Researcher: The target is the ribonuclease VapC from Phyllobacteriaceae: MVIDASVAVPWLIETPFSASARRVRPALLLAPSLLLVETTNVLLRYVKIAGALPEPIASRLATLERVIGTFVDDRELLRSATDIAMDNNHKIYDCLYLALSLERGEPLATADRRLAALAEKLGVSVELVVAE

The starting design is a 71-residue minibinder: QKEIIKELEKVLKEIIEEYEDLDSADLFLIRIFIAALDKNSNSGDSEKIDKLIRMVVKFIKFLREAQRENQ

Where does it sit?

Modeller: Binder helix 2 lies across target residues including Phe17, Val42 and Arg45, while helix 3 rests around the target's Ile49. All structures and binding outcomes here are computed, and none has been measured.

Researcher: Each trial mutates the working design, the best so far. What do R31K, M55F, K58M and F59Y do?

Modeller: They are predicted to impair binding severely, leaving no reliable pose. In the working design, binder residues 55, 58 and 59 all touch the target's Ile49. Methionine cannot reproduce Lys58's hydrogen bond to the backbone of target Lys48, which may contribute.

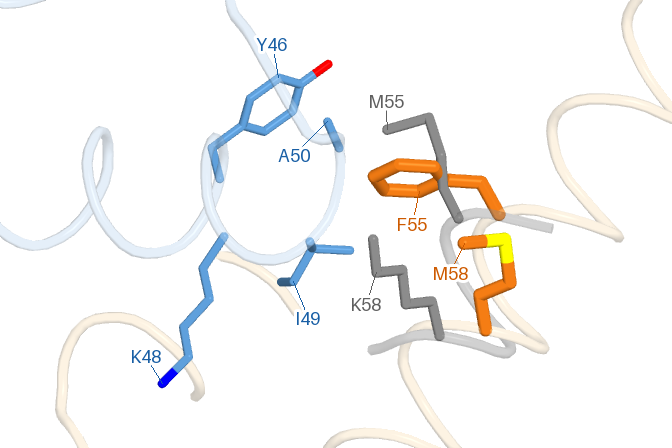
M55F and K58M near target Tyr46, Lys48, Ile49 and Ala50, with old side chains gray, new ones orange and target residues blue. In every panel, a dashed line is a polar contact in that particular model; some don't hold up in repeat predictions, and the text doesn't count them.

Researcher: What about A25K, F28L, L29A and M55F?

Modeller: This set is computed to be highly unfavorable, and its placement is uncertain. The binder's Ala25 fits against target Asn41 and Val42, and its Leu29 against Val42, Arg45 and Tyr46. Lysine may crowd one spot while alanine underfills the other.

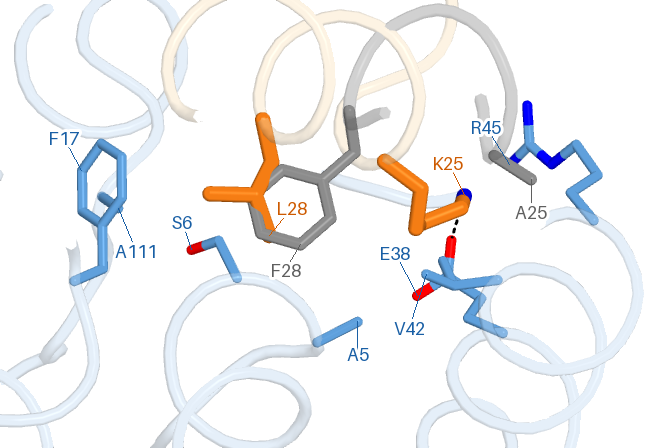
F28L and A25K near target Ser6, Glu38 and Val42.

Researcher: And R31H with K58F?

Modeller: The pair is predicted to impair binding greatly, with no dependable pose. The binder's Arg31 only grazes the target, so losing Lys58's hydrogen bond is the more visible suspect, though neither mutation is isolated.

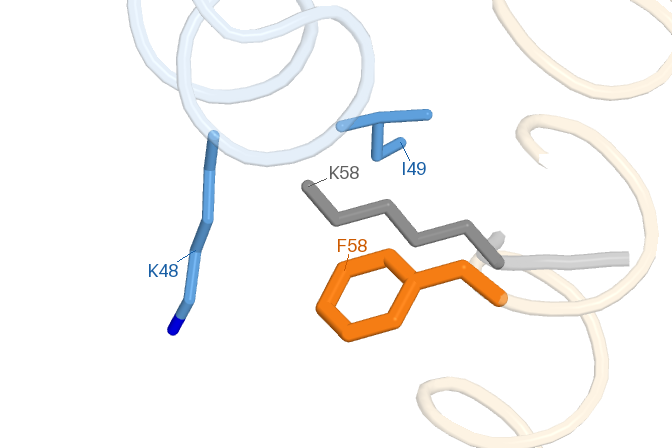
K58F beside target Lys48 and Ile49.

Researcher: How do L8Q, F28K, K39V and A66E fare?

Modeller: They are computed to be very unfavorable, and the binder finds no clear position. Of these binder residues, only Phe28 has substantial contact, with target Ser6, Val9 and Pro10. A charge may suit that partly nonpolar patch poorly.

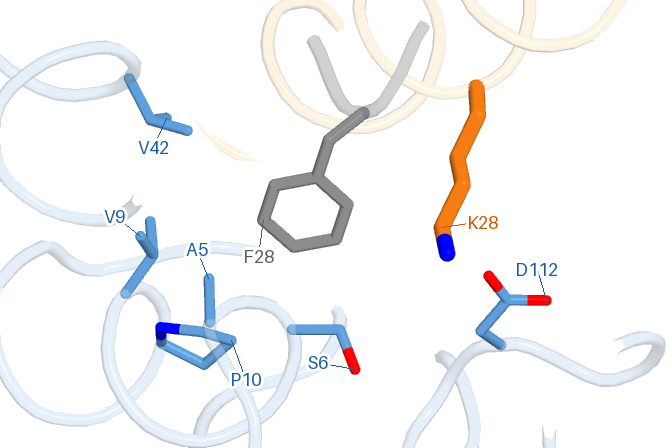
F28K overlaid near target Ser6, Val9 and Pro10.

Researcher: What happens with A25Q and D26V?

Modeller: Binding is predicted to be badly impaired, with no trustworthy pose. Valine cannot keep the salt bridge from binder Asp26 to target Arg45, and glutamine adds bulk beside target Asn41.

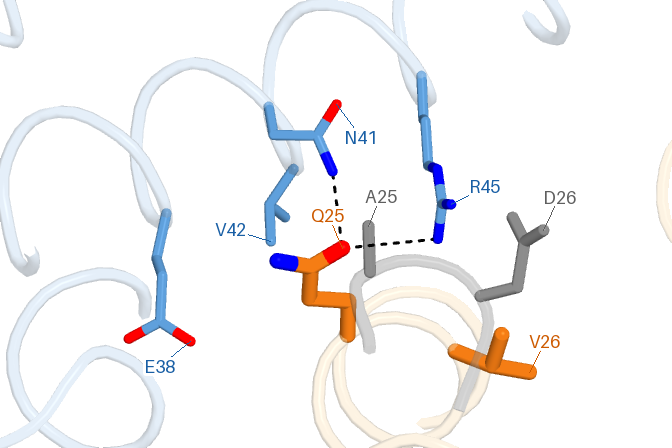
A25Q and D26V near target Asn41, Val42 and Arg45.

Researcher: And F33V with M55W?

Modeller: These are computed to be strongly unfavorable, and no convincing complex forms. Both original side chains lean on the target's Ile49, so shrinking one and enlarging the other may spoil that fit.

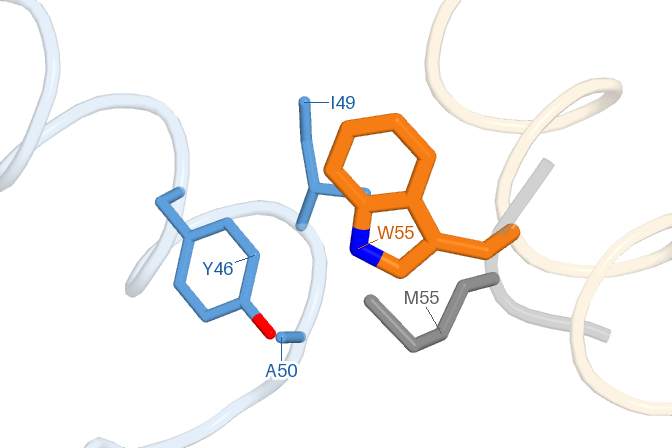
M55W beside target Tyr46, Ile49 and Ala50.

Researcher: What about S24N and F28N?

Modeller: They are predicted to improve binding, and both enter the working design. Binder Ser24 only brushes target Glu38 and Lys91, whereas Asn24 hydrogen-bonds to both and to Asp94. An amide can donate and accept hydrogen bonds, which plausibly suits these mixed charges.

The binder's Asn28 sits against target Ser6 and Val42, giving up Val9 and Pro10. Binder Arg31 settles onto target Phe17 and Asp112, although binder Asp23 loses its hydrogen bond to target Asn41. Neither mutation can take sole credit.

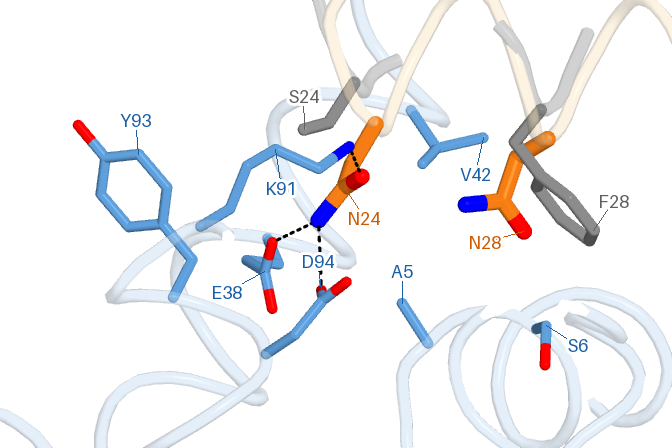
S24N and F28N near target Ser6, Glu38, Val42, Lys91 and Asp94.

Researcher: From there, what do L29A and R31S do?

Modeller: They are computed to be unfavorable, and the binder docks differently. Alanine loses all of Leu29's steady packing. Serine touches target Thr15 in place of arginine's contacts with Phe17, Ala111 and Asp112. Both sites probably need longer side chains.

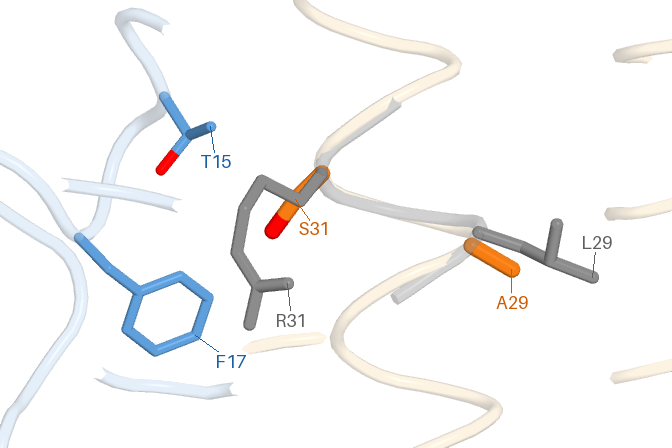
R31S and L29A in an overlay, with target Thr15 and Phe17.

Researcher: And A25M, D26E, K39R and M55F?

Modeller: A large impairment of binding is predicted, with the pose unresolved. Every side chain grows, so crowding is possible. Glutamate keeps binder Asp26's charge but may alter the geometry of its bridge to target Arg45.

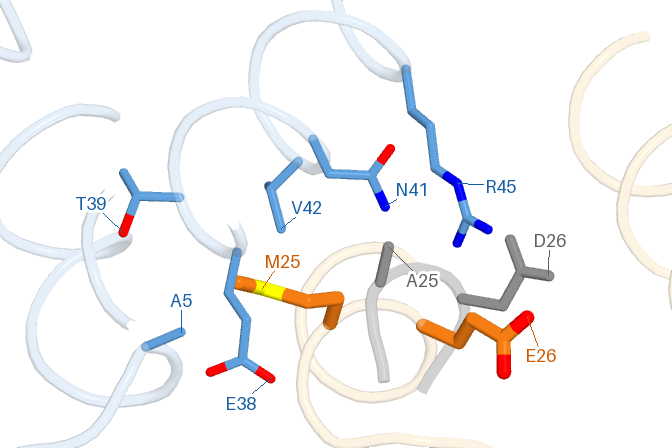
A25M and D26E near target Asn41, Val42 and Arg45.

Researcher: How about A25P with L29R?

Modeller: That combination is computed to be very unfavorable and yields no credible pose. Proline may distort binder helix 2, and arginine replaces a well-packed leucine with a positive charge beside the target's Arg45.

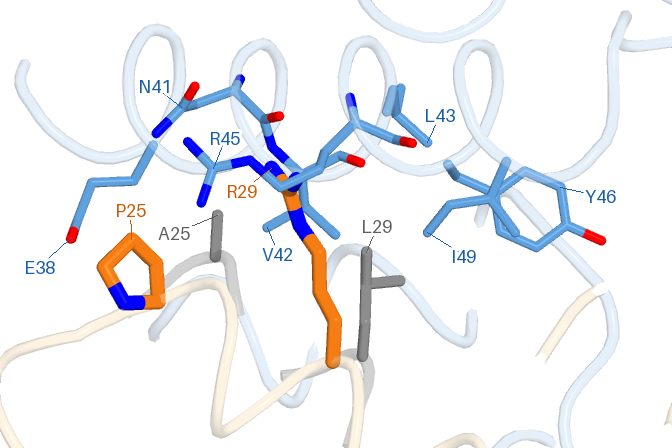
L29R and A25P overlaid near target Val42, Arg45 and Tyr46.

Researcher: What comes of R31Q, A36S, F59H and F62M?

Modeller: They are predicted to impair binding sharply. In a different pose, binder Gln31 hydrogen-bonds to target Thr15 and binder Ser36 meets target Ala50. Arginine's hold on target Ala111 and Asp112 is gone, as are the contacts from binder positions 59 and 62, and the gains apparently cannot compensate.

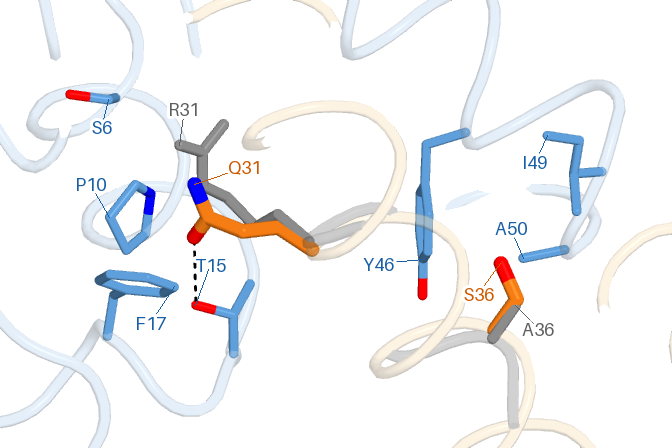
R31Q and A36S in an overlay, with target Thr15, Phe17 and Ala50.

Researcher: And N24H, A25E, M55D and F62D?

Modeller: These are computed to be unfavorable, and the pose shifts. Binder His24 trades asparagine's hydrogen bonds for one to target Asp112. Binder Glu25 bridges to target Arg45, but binder Asp23 loses its own bridge there. On helix 3, Asp55 keeps only target Ile49, and Asp62 loses steady contact. The new polar links seem not to repay these losses.

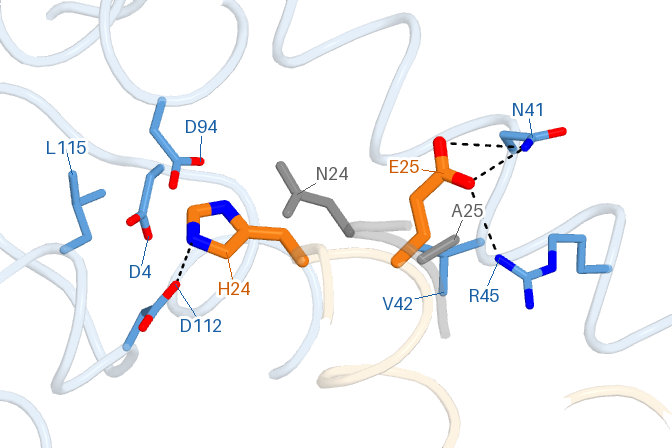
N24H and A25E near target Asp4, Asn41, Arg45 and Asp112.

Researcher: What about D26N, L29R, F33M and A36Y?

Modeller: Binding is predicted to be heavily impaired, with no reliable placement. Removing the binder's negative charge at 26 and adding a positive one at 29 could turn attraction to target Arg45 into repulsion.

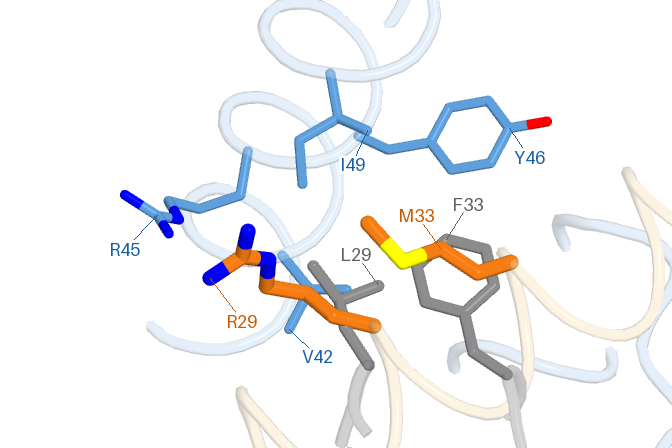
L29R and F33M near target Val42, Arg45, Tyr46 and Ile49.

Researcher: How do V11T, F33Y, M55E and F62M fare?

Modeller: They are computed to be favorable, and all four join the working design. Binder Tyr33 still meets target Ile49, and binder Glu55 keeps methionine's contacts with Ile49 and Ala50, presumably through its carbon stem. Binder Met62 retains target Lys48 and exchanges Arg45 for Ile49. The binder's Thr11 has no steady contact, while its Asn28 gains a hydrogen bond to the backbone of target Ser6. These modest differences do not reveal which mutation helps.

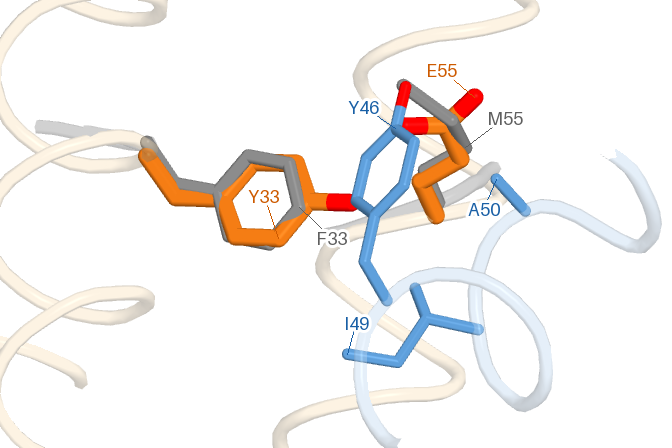
M55E and F33Y beside target Tyr46, Ile49 and Ala50.

Researcher: Then L27D, I32Y, K58D and M62E?

Modeller: They are predicted to impair binding greatly. Binder Asp27 gains a salt bridge to target Lys91, but binder Asn24 loses its bond to target Asp94. Binder Tyr32 swaps target Phe17 for Pro16 and Tyr46. On helix 3, Asp58 loses contact altogether and Glu62 lets go of target Ile49, probably weakening that side of the interface.

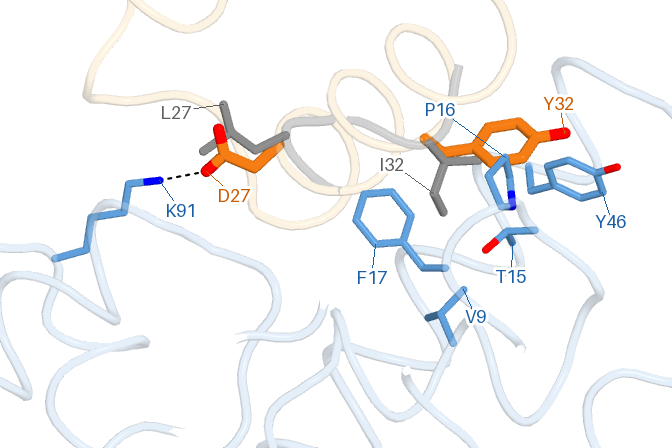
I32Y and L27D near target Thr15, Pro16, Phe17, Tyr46 and Lys91.

Researcher: And I5M with A36S?

Modeller: The pair is computed to be highly unfavorable, with no clear pose. The contacts do not explain this: binder Ile5 has no steady partner on the target, and binder Ala36 only skims target Pro16.

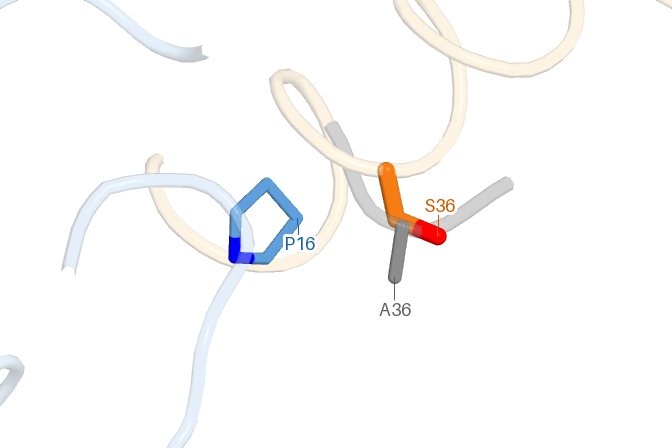
A36S beside target Pro16.

Researcher: What do R31K, Y33F, K58E and F59Y do?

Modeller: They are predicted to impair binding severely, leaving the placement uncertain. Lysine may not match binder Arg31, which both bridges to target Asp112 and hydrogen-bonds to the Ala111 backbone. Glutamate also cannot donate binder Lys58's hydrogen bond.

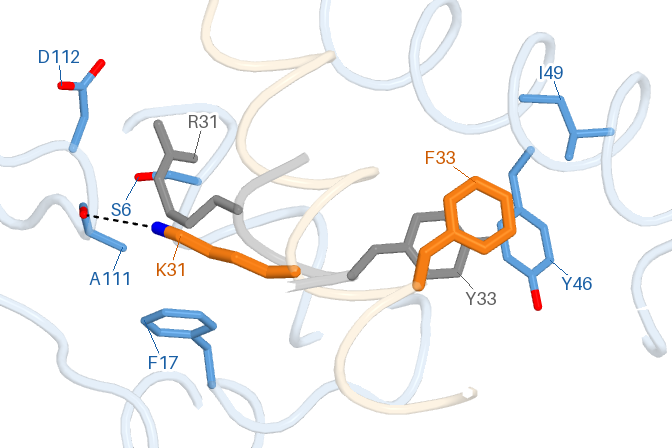
R31K and Y33F near target Phe17, Ile49, Ala111 and Asp112.

Researcher: Which design is best overall?

Modeller: The one carrying V11T, S24N, F28N, F33Y, M55E and F62M. It has a confidently modelled interface, and its predicted binding is far better than the starting design's.

Its sequence is: QKEIIKELEKTLKEIIEEYEDLDNADLNLIRIYIAALDKNSNSGDSEKIDKLIREVVKFIKMLREAQRENQ

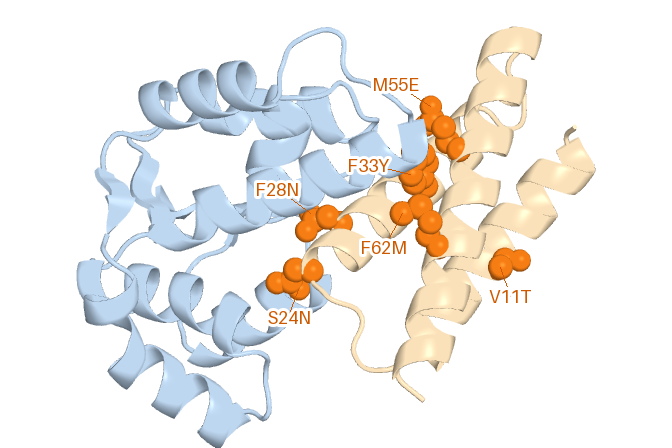
The final complex, with the target pale blue, the binder pale orange and mutated side chains as orange spheres.

Researcher: What does this target want from a binder?

Modeller: Since the mutations come in groups, preferences at single positions are inferences. In and just before binder helix 2, the predictions favor aspartates at 23 and 26 for target Arg45, Asn24 for target Glu38, Lys91 and Asp94, and Asn28 for target Ser6. They also favor a small Ala25 and a hydrophobic Leu29 against target Val42, Ile32 on target Phe17, and Arg31 reaching target Ala111 and Asp112.

Around the target's Ile49, they favor packing from binder Tyr33, Glu55, Phe59 and Met62, with Lys58 donating a hydrogen bond to the neighboring backbone. They weigh against bulk at binder position 25, alanine or arginine at 29, aromatic rings at 55, replacing Arg31 or Lys58, and gaining a salt bridge at the expense of existing contacts.